Interviewer: What surface does this binder cover? The target is a DUF4154 domain-containing protein from Caulobacteraceae: MLAGFSPVQAGDGAREIQVATRTLSFLDGGPTGKVVFAIVFDPSKPASVAEKDQVMAALGSGMAASGVTVVGKPVDISALSSAGDAGALYLTRGVNYAAAGAYAKSKKMLSISSDMACVQSGACVMSVAATPKVEIVVNSATAAAIGARFKAAFKMMIREI

The starting design is a 63-residue minibinder: MTQEERILAEARALYRRVPTASDGGLREIKRQMHEATAGFGSVAAYLKVFDIIDDVDAELARQ

Structure prediction before any mutation:
Amino acid sequence: MLAGFSPVQAGDGAREIQVATRTLSFLDGGPTGKVVFAIVFDPSKPASVAEKDQVMAALGSGMAASGVTVVGKPVDISALSSAGDAGALYLTRGVNYAAAGAYAKSKKMLSISSDMACVQSGACVMSVAATPKVEIVVNSATAAAIGARFKAAFKMMIREI
Amino acid sequence: MTQEERILAEARALYRRVPTASDGGLREIKRQMHEATAGFGSVAAYLKVFDIIDDVDAELARQ
């Protein structure tokens, strides 16, 4: 009876953070070794809390890909300064994207979401969908605002808006 | 050859053309990469393309 619920891979954050982690090696001047992602959530939004929990579980004690190890730090949207010197913000669904995006821009931080609305609004540098297929969208103006540049190989795999 | 293996082989061949492509060539390579990788059925399969890119980059750096 344990087989459990296996919904179609709708965005619970776990696969999206796996994709995001893998992409970091393509960022020019990007992190090597351990990097902290602030997993930004709104405790008043059940979907945001659920995604934060799934992302934190997927990251575990650290998720390694291509010379980078991502460690998650949950950060309440009401206390964004607690992100400290995190290397990036991961914005869970339902948080105030404009507020978190403005914070990320002011700190020259990469901002990532599983919600395409974030990248489309310009609040996120990148949004990642993992289902039904992987799609990575980068907002060129937002990337430029934080001085983020991606290697040519990565540009072959993404949609730039 | 499985569909996954065929897609990965196509992606490798496409990516090897990137260093010498014109701007128009890059747009065509990008179109073909997106078309090829749309056939993957999992995140794990898709992510192998990034590993291929790393492998090809390392190969080219040794030349």

Designer: Its three helices cover a hydrophobic patch on the target, including Phe26, Met156 and Met157, bordered by charged Arg22 and Glu160. The structures and all effects on binding come from a prediction model, and none is measured.

Interviewer: Take each binder mutation against the working design, the best so far. How does valine in place of Phe50 change predicted affinity?

Designer: It falls sharply. In the third helix, phenylalanine touches the target's Arg22, Phe26, Ile136, Phe154 and Met157. Valine reaches only Arg22 and Phe26 and loses a backbone hydrogen bond to Arg22, probably leaving the patch underfilled.

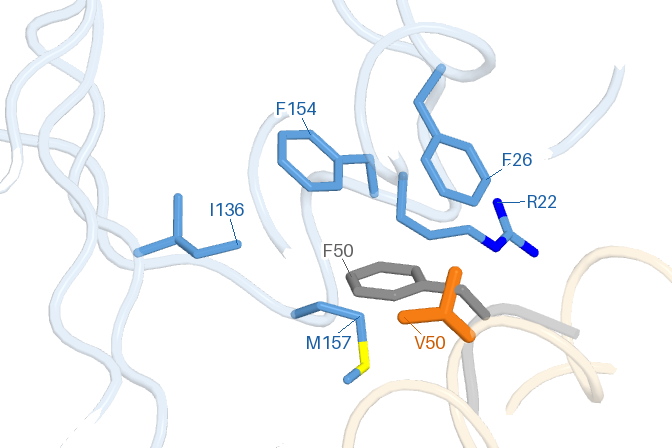
Valine (orange) in place of Phe50 (gray), with target Arg22, Phe26 and Met157 (blue). Each close-up shows one of several predicted models, with close polar atoms joined by dashes; a bond that most other predictions lack is treated as absent in the text.

Interviewer: Which way does binding move with tyrosine in place of Leu47 and histidine in place of Asp51?

Designer: Downward, in the prediction. Tyrosine hydrogen-bonds to the target's Gln18 backbone but loses Val19, while histidine gives up the salt bridge to target Arg22. Either mutation could be responsible.

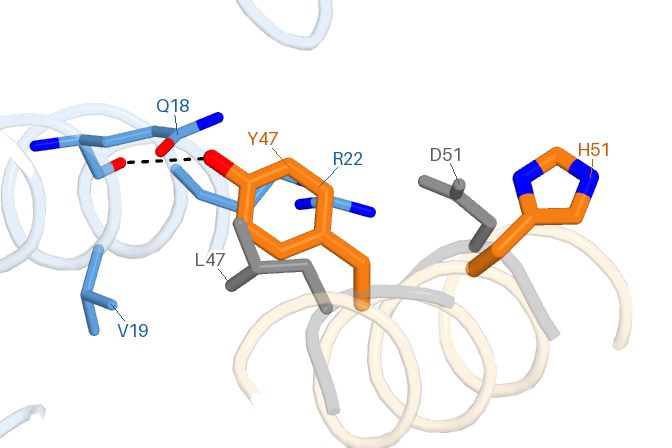
Tyrosine in place of Leu47 and histidine in place of Asp51, with target Gln18, Val19 and Arg22.

Interviewer: What's the likely effect of phenylalanine in place of Val43?

Designer: A predicted loss in binding. Valine rests against the target's Arg15 and Val134, and the ring adds Gln18, Val19 and Ala130. Those extra contacts don't explain the loss, though the ring may be too bulky.

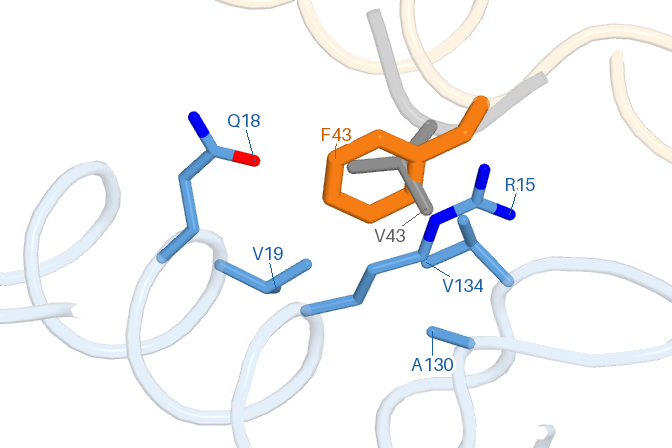
Phenylalanine in place of Val43, with target Arg15, Ala130 and Val134.

Interviewer: How does glycine in place of Ile53 compare with the working design?

Designer: It probably matches it, by the model. Packing against the target's Phe26, Ala153 and Met157 mostly disappears. The binder's Tyr15 gains a hydrogen bond to the target's Ala153 backbone, which may compensate.

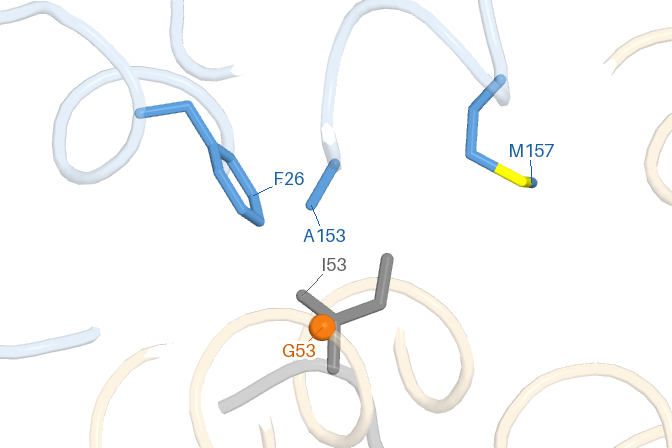
Glycine in place of Ile53, with target Phe26, Ala153 and Met157.

Interviewer: Would I regret ordering isoleucine in place of Leu47 with glycine in place of Asp51?

Designer: Not really; predicted binding is about unchanged. Isoleucine keeps the target's Gln18 and Arg22 but loses Val19. Glycine removes the salt bridge to Arg22, suggesting that bridge is dispensable. The starting design remains the working design.

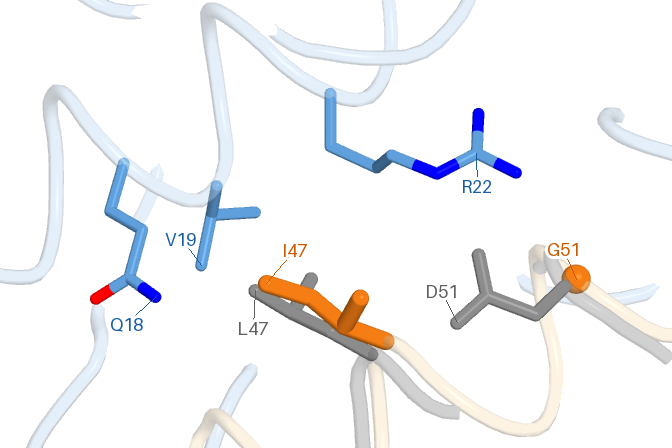
Isoleucine in place of Leu47 and glycine in place of Asp51, with target Gln18, Val19 and Arg22.

Interviewer: What happens to affinity with lysine in place of Glu10 and methionine in place of Phe50?

Designer: Predicted affinity rises, and both mutations carry forward. Position 10, in the first helix, makes no lasting target contact either way. Methionine keeps the target's Arg22, Phe26 and Met157, trading Ile136 and Phe154 for Thr23. Its long, flexible chain may fit well, but neither mutation can be credited alone.

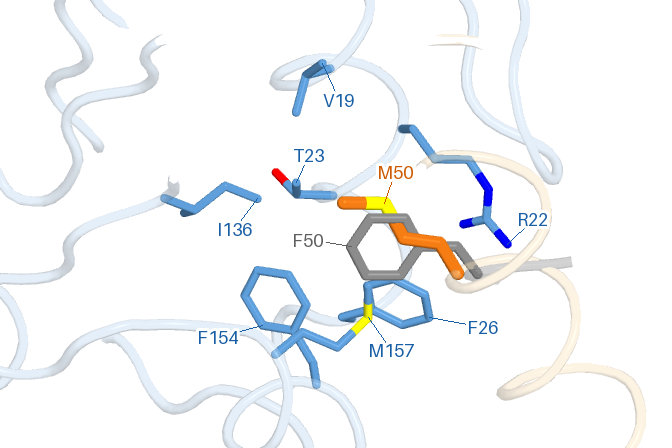
Methionine in place of Phe50, with target Arg22, Thr23, Phe26 and Met157.

Interviewer: In which direction does glycine in place of Ala38 shift binding?

Designer: Downward: modelled binding deteriorates. Both residues only graze the target's Lys133, so the contacts offer no explanation. Glycine's flexibility might loosen the second helix.

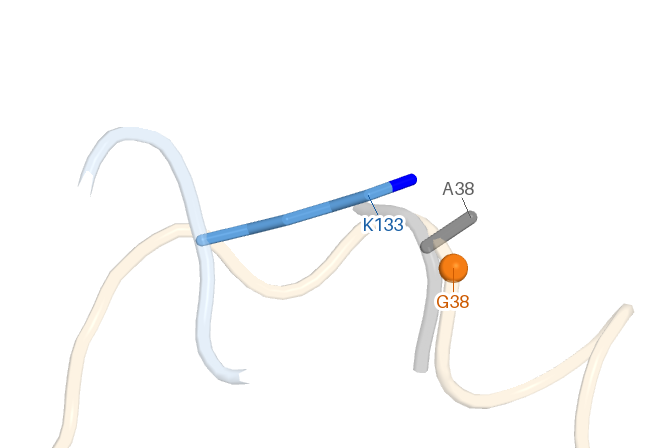
Glycine in place of Ala38, with target Lys133.

Interviewer: What should I expect from phenylalanine in place of Val18?

Designer: A large predicted loss. Valine, in the first helix, touches the target's Ala152. The ring also reaches Ala153 and Met156, while the binder's Met33 loses Met156. It may crowd the neighbouring packing.

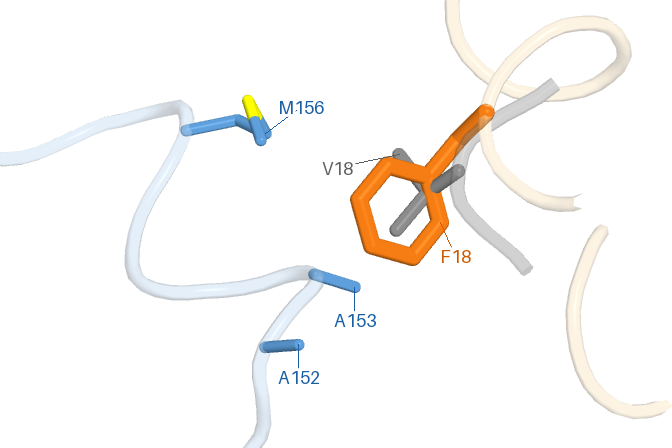
Phenylalanine in place of Val18, with target Ala152, Ala153 and Met156.

Interviewer: How does threonine in place of Ile53 measure up?

Designer: It is predicted to underperform. Isoleucine now touches the target's Phe26, Ala153 and Phe154; the more polar threonine keeps only Phe26. The binder's Asp57 also loses a salt bridge to target Lys151. Glycine was tolerated in the starting design, so lost bulk alone is a doubtful explanation.

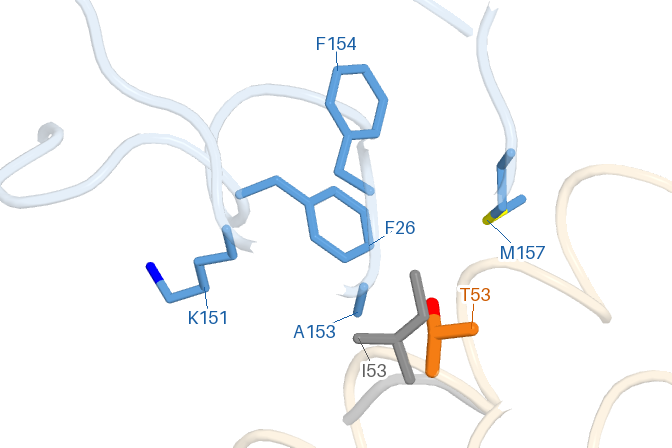
Threonine in place of Ile53, with target Phe26, Lys151, Ala153 and Phe154.

Interviewer: Would I regret histidine in place of Lys30 with tyrosine in place of Met50?

Designer: Probably; predicted binding gets worse. Histidine keeps the target's Met156 and the hydrogen bond to its Ile158 backbone, but loses the Glu160 salt bridge. Tyrosine trades target Thr23 for Phe154. The missing charge or the larger, stiffer side chain could be the cause.

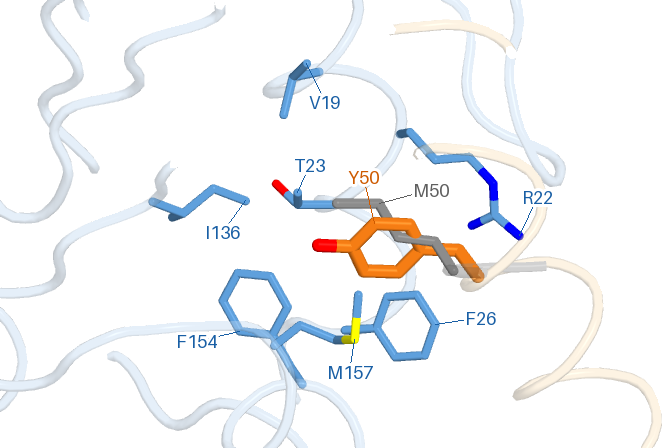
Tyrosine in place of Met50, with target Thr23, Phe26, Phe154 and Met157.

Interviewer: Describe the change in affinity with leucine in place of Thr37.

Designer: Predicted affinity rises. Threonine, in the second helix, has no stable target contact, whereas leucine reaches the target's Met157. Covering more of that oily side chain plausibly helps, although the binder's Tyr15 loses touch with it. Leu37 joins the working design.

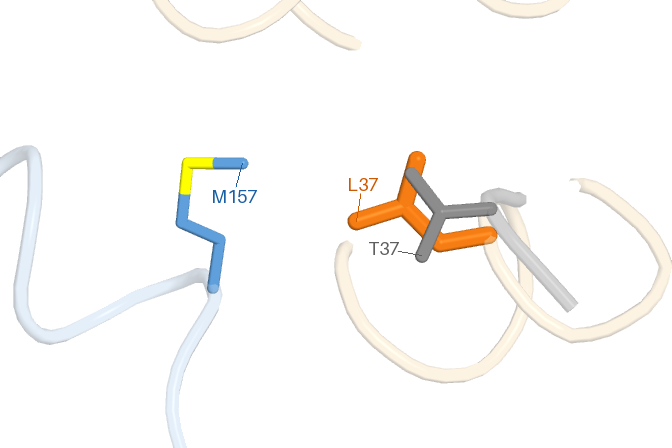
Leucine in place of Thr37, with target Met157.

Interviewer: Which way does binding go with glycine in place of Asp54?

Designer: Steeply downward, in the model. Aspartate forms a salt bridge with the target's Arg22 and a hydrogen bond with Ser66. Glycine loses both, and the backbone of binder Met50 loses its bond to Arg22. Asp54 seems to hold that arginine in place.

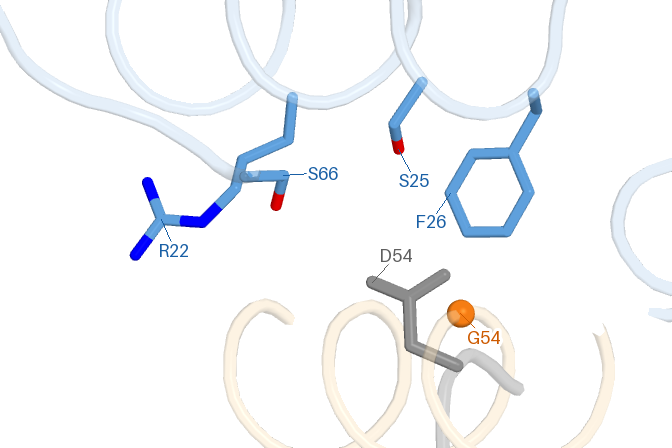
Glycine in place of Asp54, with target Arg22, Phe26 and Ser66.

Interviewer: What's the likely effect of threonine in place of both Tyr15 and Ile29?

Designer: Binding is predicted to weaken. Thr15 hardly reaches the target's Ala153, where the ring used to rest. Thr29 still meets target Met156, but with a more polar surface. Either change could thin the hydrophobic cover.

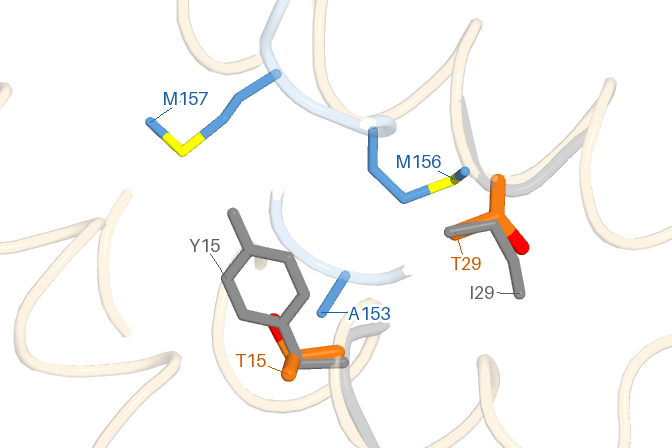
Threonine in place of Tyr15 and Ile29, with target Ala153, Met156 and Met157.

Interviewer: How does leucine in place of Ile53 compare?

Designer: It falls far short in the prediction. Leucine keeps the target's Phe26 and Ala153 but swaps Phe154 for Met157, and binder Leu26 loses target Met156. The two side chains are equal in size, so shape may matter, though these shifts hardly explain so large a drop.

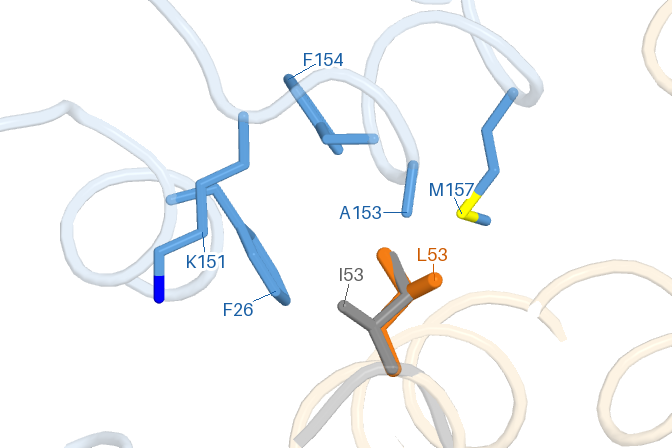
Leucine in place of Ile53, with target Phe26, Ala153, Phe154 and Met157.

Interviewer: Is tyrosine in place of His34 an order I'd regret?

Designer: Probably; predicted binding gets much worse. From the second helix, histidine hydrogen-bonds to the target backbone at Met156 and Ile158 and rests against Ile158. Tyrosine merely brushes Met156. Its longer side chain apparently cannot reproduce the geometry of histidine's ring nitrogens.

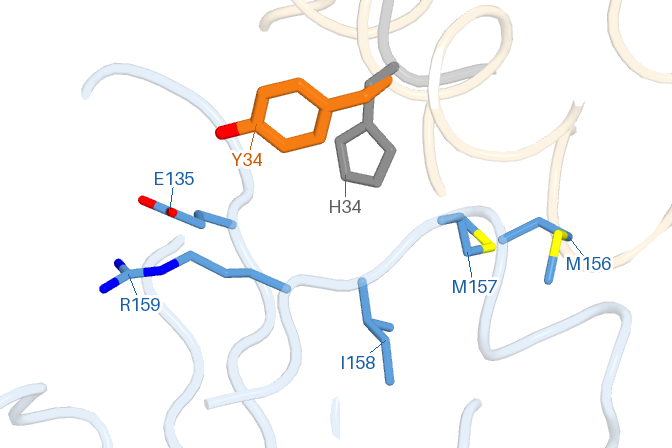
Tyrosine in place of His34, with target Met156, Met157 and Ile158.

Interviewer: How does affinity respond to phenylalanine in place of Tyr15?

Designer: Predicted affinity rises. The ring keeps the target's Ala153 and adds Met157, while binder Val18 gains target Ala153 and binder Met50 gains target Phe154. Without the hydroxyl, the ring may settle more easily into this nonpolar site. Phe15 carries forward.

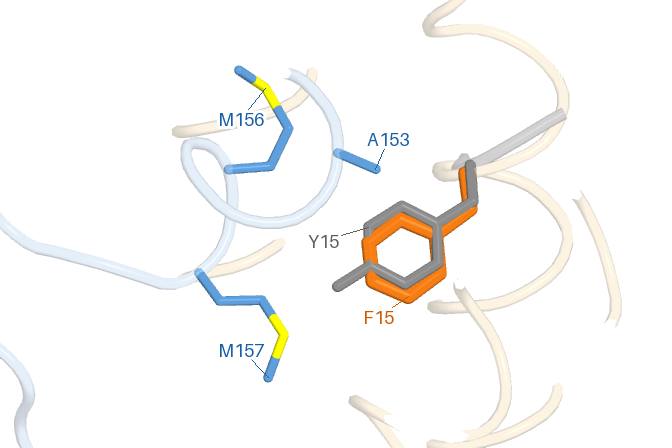
Phenylalanine in place of Tyr15, with target Ala153, Met156 and Met157.

Interviewer: Does histidine in place of Tyr46 move binding either way?

Designer: No clear change is predicted. Tyrosine touches the target's Val134, Ile136 and Met157 and hydrogen-bonds to the Met157 backbone; histidine keeps only Val134. A new backbone hydrogen bond between binder Gly41 and target Val134 may offset that. Tyr46 stays.

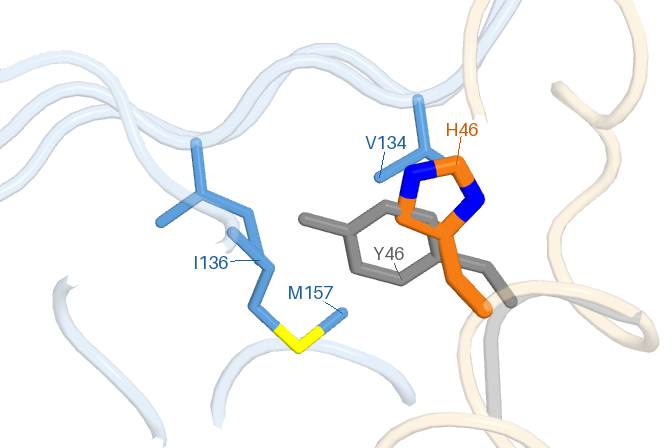
Histidine in place of Tyr46, with target Val134, Ile136 and Met157.

Interviewer: What's the likely effect of isoleucine in place of Val43?

Designer: No real change in modelled binding. Isoleucine keeps the target's Arg15, Val19 and Val134 and adds Ala130. The site seems to accept an extra carbon, though it disfavored a ring. Val43 stays.

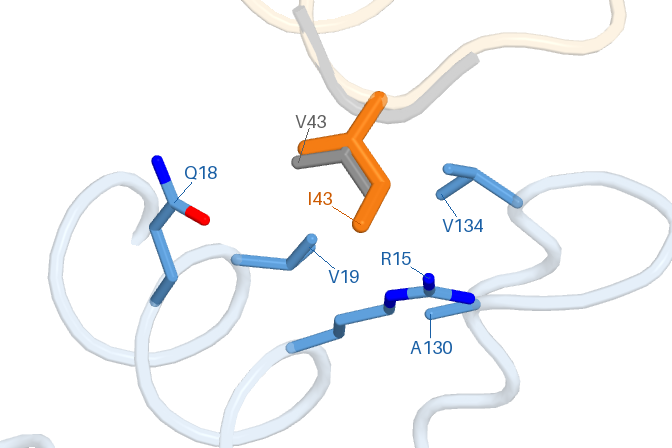
Isoleucine in place of Val43, with target Arg15, Val19, Ala130 and Val134.

Interviewer: Which design comes out best overall?

Designer: The one carrying Lys10, Phe15, Leu37 and Met50. It is predicted to bind far better than the start, with a confidently modelled interface: MTQEERILAKARALFRRVPTASDGGLREIKRQMHEALAGFGSVAAYLKVMDIIDDVDAELARQ

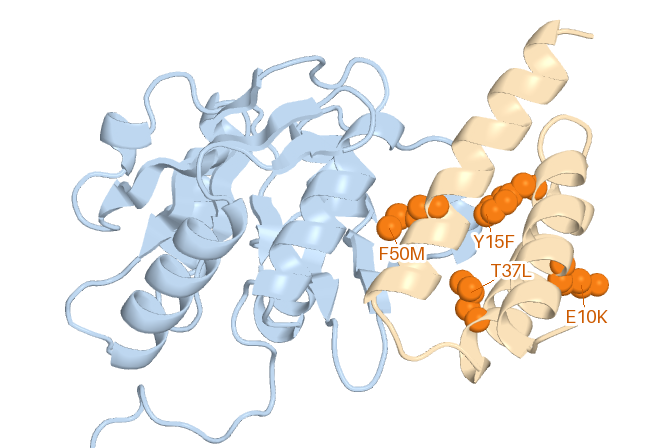
The final complex, with the target pale blue, the binder pale orange and the changed side chains as orange spheres.

Interviewer: So what does this target want from a binder?

Designer: The predictions favor fitted hydrophobic cover around the target's Phe26, Ala153 and Met157. On the binder, that means phenylalanine at 15, leucine at 37, isoleucine at 53 and a long nonpolar side chain at 50, where methionine succeeds in company with Lys10. Compact aliphatic residues suit 18 and 43.

They also favor specific polar anchors: His34 for the target backbone at Met156 and Ile158, and Asp54 for its Arg22 and Ser66. Lys30 may be worth keeping for target Glu160, while binder positions 46, 47 and 51 tolerate some change.

They argue against phenylalanine at 18 or 43, valine at 50, leucine or threonine at 53, tyrosine at 34, and glycine at 38 or 54.